Researcher: The target is the fluoroacetyl-CoA-specific thioesterase-like domain-containing protein from Bacillota.

Target sequence: MELKTIRIQRVVEQQNLASVMKSGSLDVLATPQMIAWMEEAACLCLDLDQGKTSVGISMNVSHDMASPLGQTITIEAKMVHVEGRKIDYEVQAFQDGKSIGKGVHSRFVVDAQKFMDKTYKK

Starting minibinder: SFVEASDEDESIAELRENLRILLRVRREQEEAAAAGEGPIGESPANLERLIELVEDLIEEREQ

Predicted starting complex, target first:
Amino acid sequence: MELKTIRIQRVVEQQNLASVMKSGSLDVLATPQMIAWMEEAACLCLDLDQGKTSVGISMNVSHDMASPLGQTITIEAKMVHVEGRKIDYEVQAFQDGKSIGKGVHSRFVVDAQKFMDKTYKK
Amino acid sequence: SFVEASDEDESIAELRENLRILLRVRREQEEAAAAGEGPIGESPANLERLIELVEDLIEEREQ
């Protein structure tokens, strides 16, 4: 598997605010939304066959700067290591070239139906 | 033949390597929790489901 870096841009909209997502009281980019965008970028690094997906194992990031409604956020996911089905990433988010959050993330590649069967059937 | 019916998408050796990786991750998360450090993101239950899934795949390939 080739190591890839993906960058995406997202604009902070009403549904992305901490006050709306109930992750805080302020009208600023919610931390869980920044994390969700980091996972999205990490997933985009992977070109998986139909029927395969990845699931998150861990996410360890800091959210260092608040972002207002309407701000454009650049999200970067960089693959740094592949070990079998496990993929490790460095993830970061930026606002106008300034880091607003960063850390590490790991995903594991699975057969989607088998993972869902295990999750729902126990 | 029964080998061809398995489709050979992933060998038993590859599955065992992935199990070893997951077990290492579980040990690392347990050590972090014992030291008072908590991971942000995925829960231990998700990791346990991955371990069980890979164990099941190994068992299927050995039958």
């Amino acid at each position: 598997m080739e190591l890839k870096t993906i960058r995406i841009q997202r604009v902070v909209e009403q549904q992305n605010l901490a006050s709306v997502m109930k992750s805080g009281s302020l009208d600023v980019l919610a931390t869980p939304q920044m994390i969700a965008w980091m996972e999205e970028a990490a997933c985009l690094c992977l070109d998986l066959d139909q029927g395969k997906t990845s699931v998150g194992i861990s996410m360890n990031v800091s959210h260092d700067m608040a972002s207002p409604l309407g701000q454009t956020i650049t999200i970067e996911a960089k693959m740094v290591h592949v070990e079998g089905r496990k993929i490790d990433y460095e993830v970061q988010a930026f606002q106008d070239g300034k880091s607003i959050g960063k850390g590490v993330h790991s995903r594991f590649v699975v057969d989607a139906q088998k993972f869902m069967d295990k999750t729902y059937k126990k | 033949s029964f080998v061809e019916a398995s489709d050979e998408d992933e060998s038993i050796a590859e599955l065992r390597e992935n199990l070893r990786i997951l077990l290492r991750v579980r040990r690392e998360q347990e050590e972090a929790a014992a030291a008072g450090e908590g991971p942000i993101g995925e829960s231990p239950a998700n990791l346990e489901r991955l371990i069980e899934l890979v164990e099941d795949l190994i068992e299927e390939r050995e039958q």

Modeller: Every structure and binding outcome here is a computed prediction, not a measurement.

Researcher: The binder's Glu4 has no steady contact, and Val54, on its second helix, grazes target Phe108. How would Glu4Asn + Val54Tyr change the interaction?

Modeller: It is predicted to strengthen greatly, so this design becomes the parent sequence. Asn4 stays free, while Tyr54 packs against target Phe108. Aromatic packing probably helps, though neither change is tested alone.

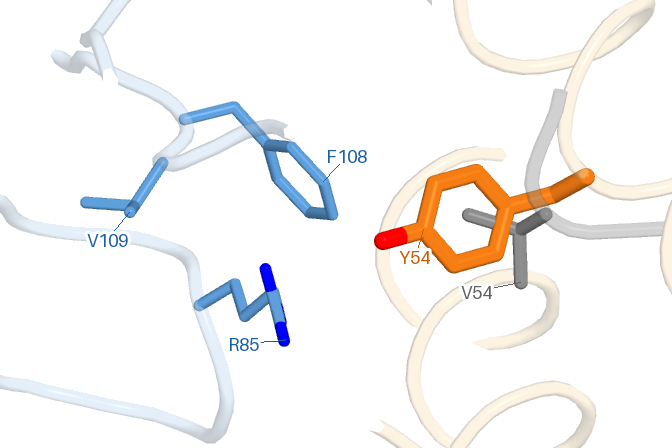
Val54Tyr, with the old side chain gray, the new one orange, and target Arg85, Phe108 and Val109 blue. These views use one predicted model apiece and draw its polar contacts as dashes; the text follows the consensus of the predictions, so the two can differ.

Researcher: In the binder's opening loop, Val3 is unengaged and Glu10 salt-bridges target Arg85. Does Val3Ala + Glu10Ile hurt binding?

Modeller: Yes, predicted binding suffers, so the parent sequence stays. Ala3 meets target Val109 and neighbouring binder residues gain contacts, but Ile10 only brushes Arg85. Losing the salt bridge may outweigh those gains.

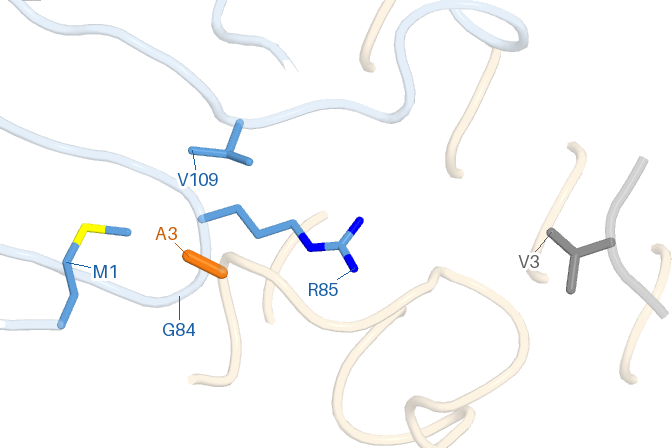
Val3Ala near target Met1, Gly84, Arg85 and Val109, with the old binder overlaid on the new pose.

Researcher: Besides that bridge, binder Asp56 pairs with target Lys118. Is the Glu10Asp + Asp56Glu design predicted to bind more strongly?

Modeller: No, it appears comparable and isn't kept. Both salt bridges survive, suggesting that charge matters more here than length.

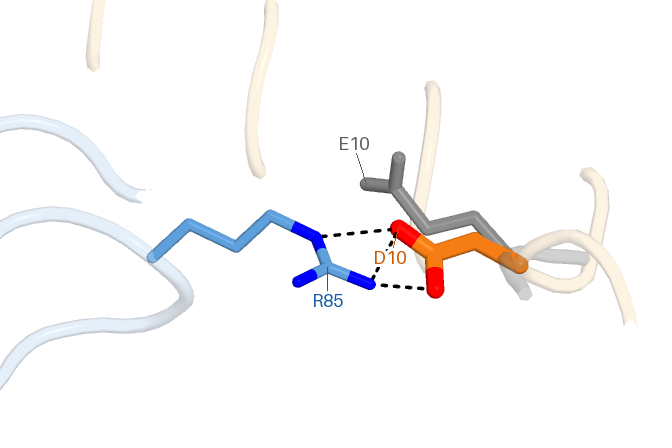
Glu10Asp beside target Arg85.

Researcher: Arg24, on the binder's first helix, bridges to target Glu83 but lies near the positive Lys86. How would you describe the impact of Arg24Tyr?

Modeller: Negligible, the prediction suggests, and Arg24 stays. Tyr24 holds no lasting contact; removing an attraction and a repulsion together may cancel out.

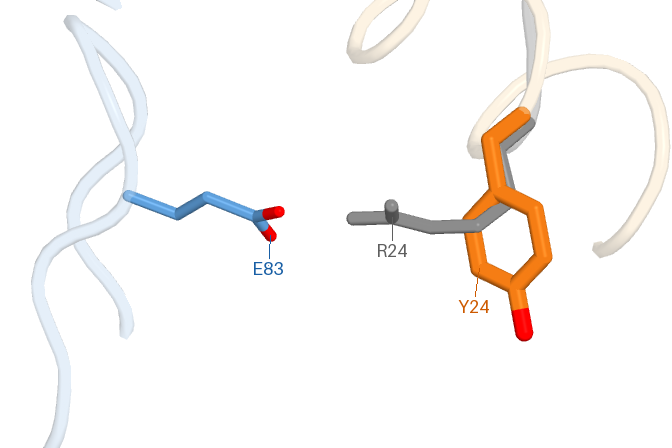
Arg24Tyr beside target Glu83.

Researcher: Binder Phe2 has no regular partner, while Leu53 rests against target Lys114 and Lys118. How would Phe2Glu + Leu53Tyr change the interaction?

Modeller: It is expected to weaken, so both are dropped. Glu2 is free, Tyr53 retains only Lys114, and binder Leu50 loses target Val110. The bulky ring may disturb nearby packing, though Glu2 could contribute.

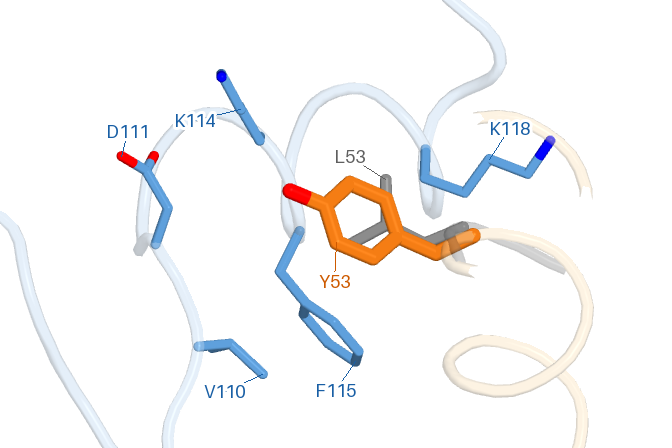
Leu53Tyr among target Val110, Lys114, Phe115 and Lys118.

Researcher: Ser43, in the loop between the binder's helices, makes no stable contact. Does Ser43Met hurt binding?

Modeller: No, it is predicted to help, and it joins the parent sequence. Met43 lies against target Glu39, Gly56 and Ile57, probably covering surface that serine is too short to reach.

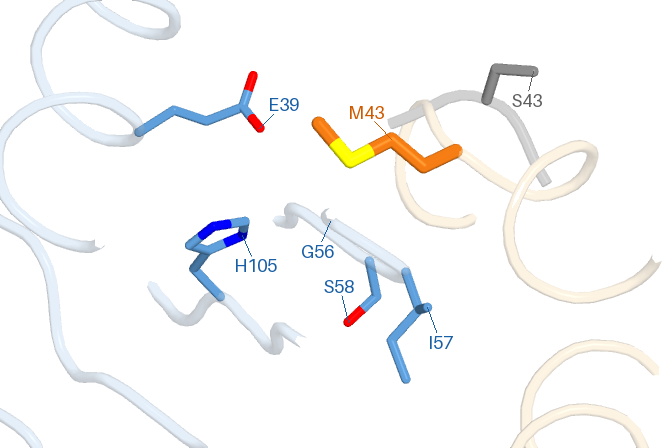
Ser43Met near target Glu39, Gly56 and Ile57.

Researcher: Binder Asp9 has no steady partner, and Glu42 skims target Met59. Is the Asp9Glu + Glu42Lys design predicted to bind more strongly?

Modeller: No, it appears weaker and is set aside. Neither new residue gains a contact. Binder Asn46 loses target Val55 while binder Pro39 gains target Asn60, which doesn't clearly explain the decline.

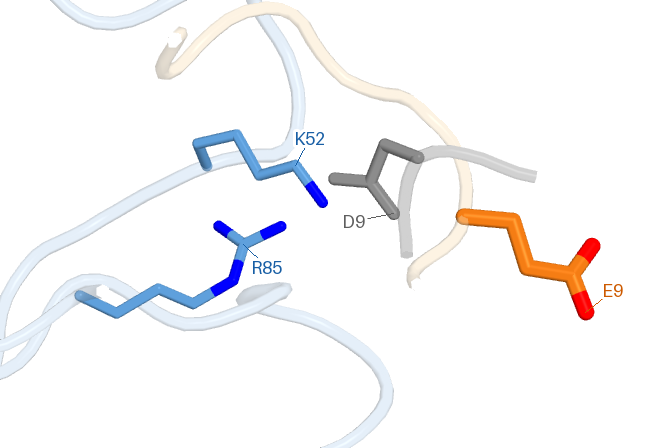
Asp9Glu near target Lys52 and Arg85.

Researcher: Ile21, on the binder's first helix, sits against target Glu83 and Lys86. What is the impact of Ile21Val?

Modeller: Negative, by the prediction, so Ile21 stays. Valine touches the same residues but, being one carbon smaller, probably covers them less fully.

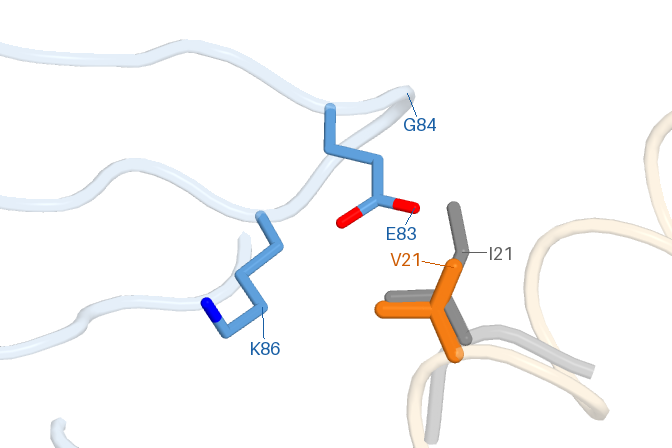
Ile21Val beside target Glu83, Gly84 and Lys86.

Researcher: With Ile21 still packed there, binder Pro39 lightly touches target Asn60. How would Ile21Thr + Pro39Phe change the interaction?

Modeller: Modelled binding weakens, and neither is kept. Thr21 hydrogen-bonds to target Glu83 and still meets Lys86, while Phe39 only grazes target Met59 and Asn60. As with valine, a smaller side chain at 21 may cost packing.

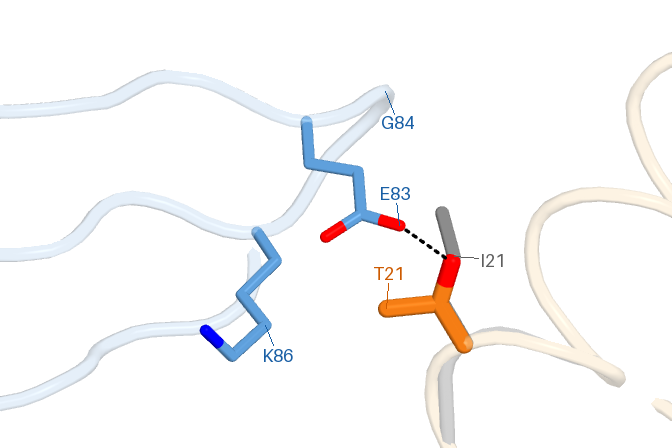
Ile21Thr beside target Glu83, Gly84 and Lys86.

Researcher: Binder Ser6 is unengaged, and Arg49, on the second helix, lies across target Phe115, Lys118 and Thr119. Does Ser6Pro + Arg49Ile hurt binding?

Modeller: No, predicted binding improves, and both enter the parent sequence. Ile49 keeps those partners without putting positive charge beside Lys118. Pro6 makes no steady contact but may stiffen its loop, so either could help.

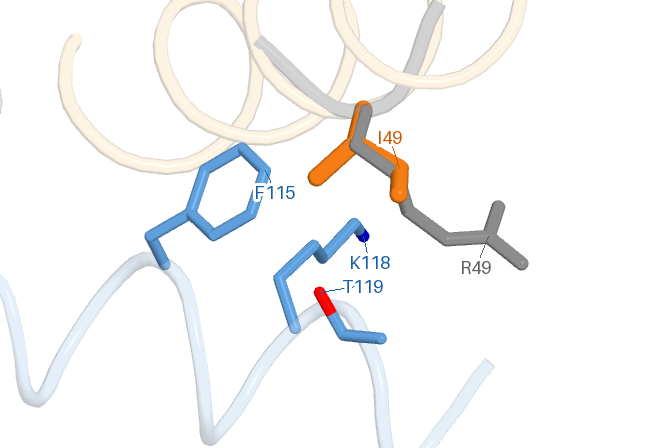
Arg49Ile against target Phe115, Lys118 and Thr119.

Researcher: Binder Ile49 covers that patch, and Met43 now meets target Gly56, Ile57 and Ser58. Is the Met43Leu + Ile49Gly design predicted to bind more strongly?

Modeller: No, it appears much weaker and is discarded. Leu43 keeps those contacts and adds target Met59, but Gly49 hardly reaches Phe115 and Lys118. Glycine is the likelier cause, since it removes packing and tends to destabilize helices.

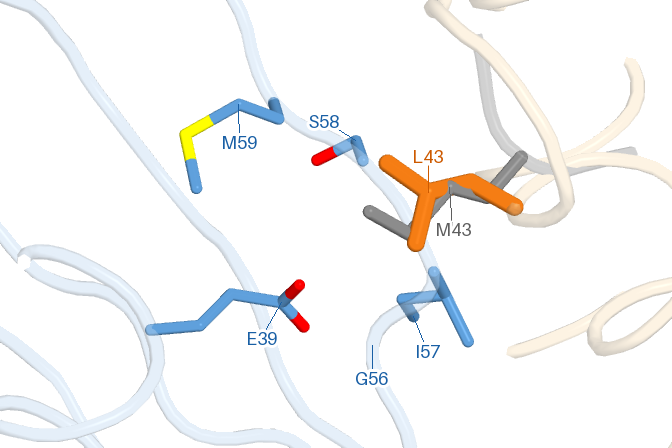
Met43Leu near target Gly56, Ile57, Ser58 and Met59.

Researcher: Binder Gln29 hydrogen-bonds to the backbone of target Ile57, on the strand Met43 covers. How would you describe the impact of Gln29Leu + Met43Arg?

Modeller: Negative, going by the prediction, so the parent sequence stands. Leu29 only brushes Ile57, and its side chain cannot hydrogen-bond, while Arg43 finds no stable contact. Both plausibly loosen the hold on this strand.

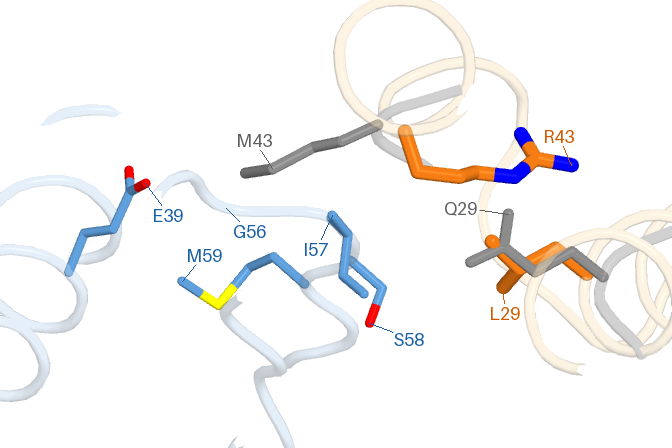
Gln29Leu + Met43Arg near target Gly56, Ile57 and Ser58.

Researcher: Binder Leu50 nestles among target Val55, Phe108, Val110 and Phe115, while Glu52 skims target Lys118. How would Leu50Glu + Glu52Asn change the interaction?

Modeller: It is predicted to weaken sharply, and both are dropped. The binder can't be placed reliably, so its contacts are unknown. Burying a charge in that hydrophobic patch is probably costly.

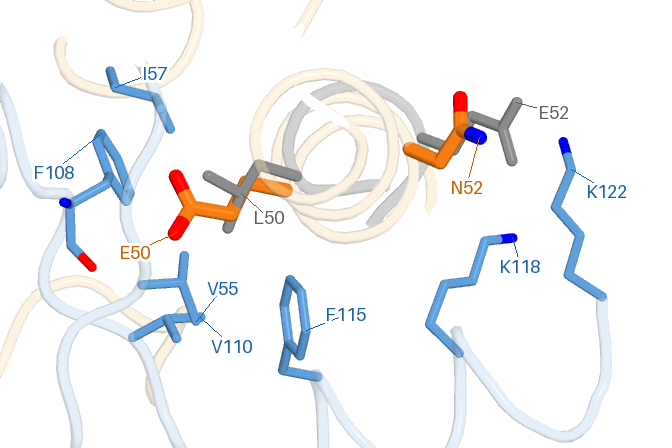
Leu50Glu + Glu52Asn overlaid on the earlier pose, near target Val55, Phe108, Val110, Phe115 and Lys118.

Researcher: Binder Leu53 and Leu57 both lean on target Lys114. Does Leu53Glu + Leu57Val hurt binding?

Modeller: Yes, severely in the prediction, so both leucines stay. Glu53 only grazes target Lys114 and Lys118, Val57 loses contact, and binder Leu50 loses target Val55. Packing along the lysine's carbon chain may matter more here than an opposite charge.

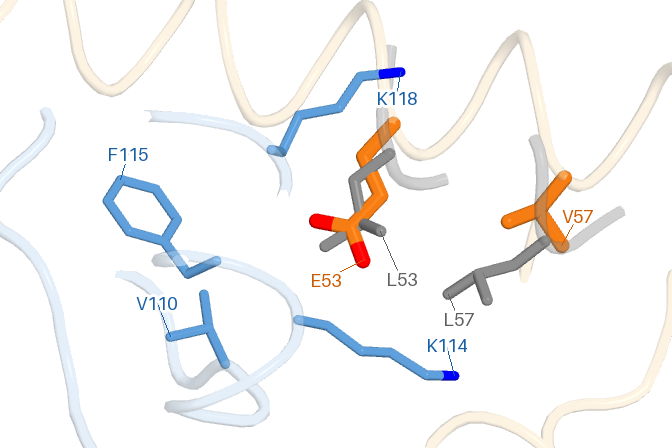
Leu53Glu + Leu57Val near target Val110, Lys114, Phe115 and Lys118.

Researcher: Binder Asn18 touches target Arg85 and Phe108, hydrogen-bonding to the Arg85 backbone, and Ile49 covers target Phe115, Lys118 and Thr119. Is the Asn18His + Ile49Lys design predicted to bind more strongly?

Modeller: No, it appears far weaker and isn't kept. His18 retains the packing but loses the hydrogen bond, and Lys49 loses target Lys118, perhaps through repulsion. Their effects can't be separated.

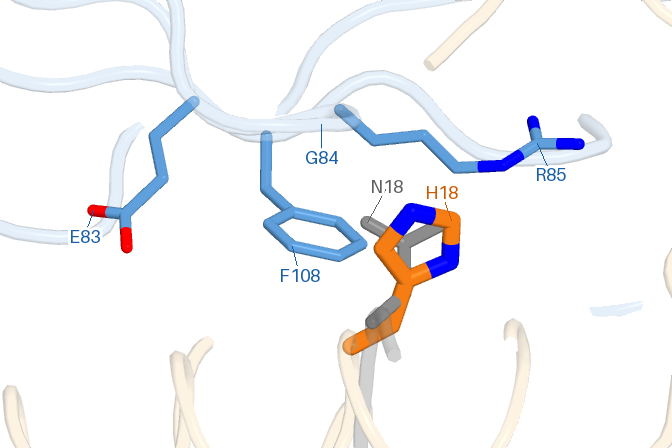
Asn18His beside target Glu83, Gly84, Arg85 and Phe108.

Researcher: Binder Asp9 now salt-bridges target Lys52 and Arg85, and Leu22 presses on target Phe108. What is the impact of Asp9Glu + Leu22Lys?

Modeller: The prediction is strongly negative, with no dependable bound arrangement, so neither carries forward. Lysine probably suits the aromatic surface poorly, though Asp9Glu also appears in an earlier weakened design.

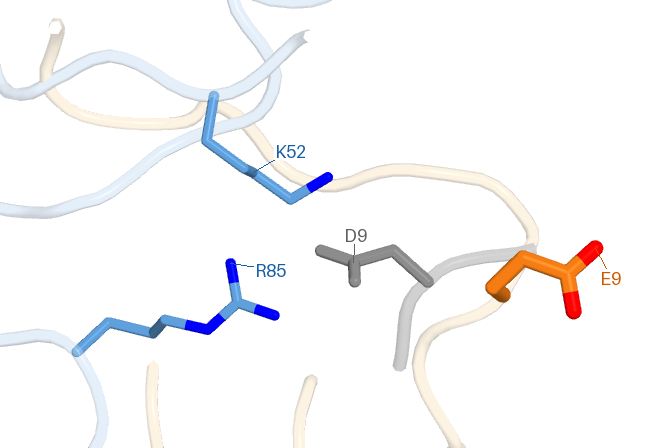
Asp9Glu overlaid on the earlier pose, near target Lys52 and Arg85.

Researcher: Val3 and Asp7, in the binder's opening loop, lack steady contacts. How would Val3Leu + Asp7Met change the interaction?

Modeller: It is predicted to strengthen, and both are kept. Leu3 packs among target Met1, Arg85, Ile87 and Val109, and Met7 against target Val110, Asp111 and Lys114. Their backbones hydrogen-bond to Arg85 and Asp111 respectively, and binder Phe2 and Asn4 also gain contacts. Together, the longer nonpolar side chains seem to anchor the loop.

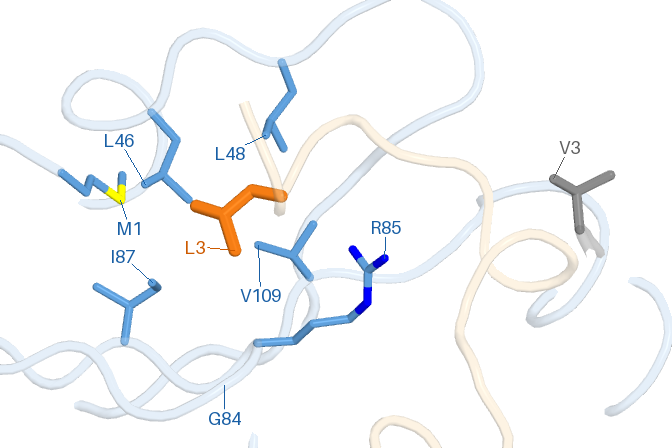
Val3Leu among target Met1, Arg85, Ile87 and Val109, with the old binder overlaid on the new pose.

Researcher: Which design is best overall?

Modeller: That one, predicted to bind far better than the start. It carries Val3Leu + Glu4Asn + Ser6Pro + Asp7Met + Ser43Met + Arg49Ile + Val54Tyr.

Final sequence: SFLNAPMEDESIAELRENLRILLRVRREQEEAAAAGEGPIGEMPANLEILIELYEDLIEEREQ

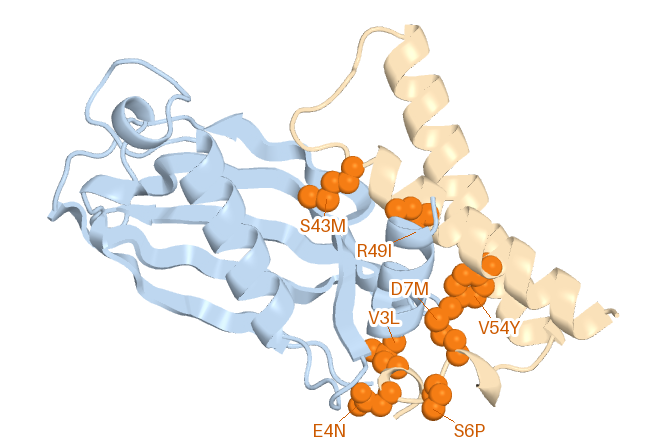
The final complex, with the target pale blue, the binder pale orange, and side chains that differ from the start as orange spheres.

Researcher: What does this target want from a binder?

Modeller: The predictions favor hydrophobic cover over target Val55, Phe108, Val110 and Phe115, supplied by binder Leu22, Ile49, Leu50 and the aromatic Tyr54. Around this, they favor sizeable nonpolar binder residues: Ile21, Met43 and Leu53, plus Leu3 and Met7 in the opening loop. They also favor keeping binder Asn18 and Gln29 for hydrogen bonds to the target backbone, and an acid at binder position 10 facing target Arg85.

They argue against shrinking binder positions 21 or 49, a bulky ring at 53, and charges at 22, 43, 49, 50 or 53. Most of this is inferred from paired changes; only the preferences for isoleucine over valine at 21 and methionine over serine at 43 are isolated.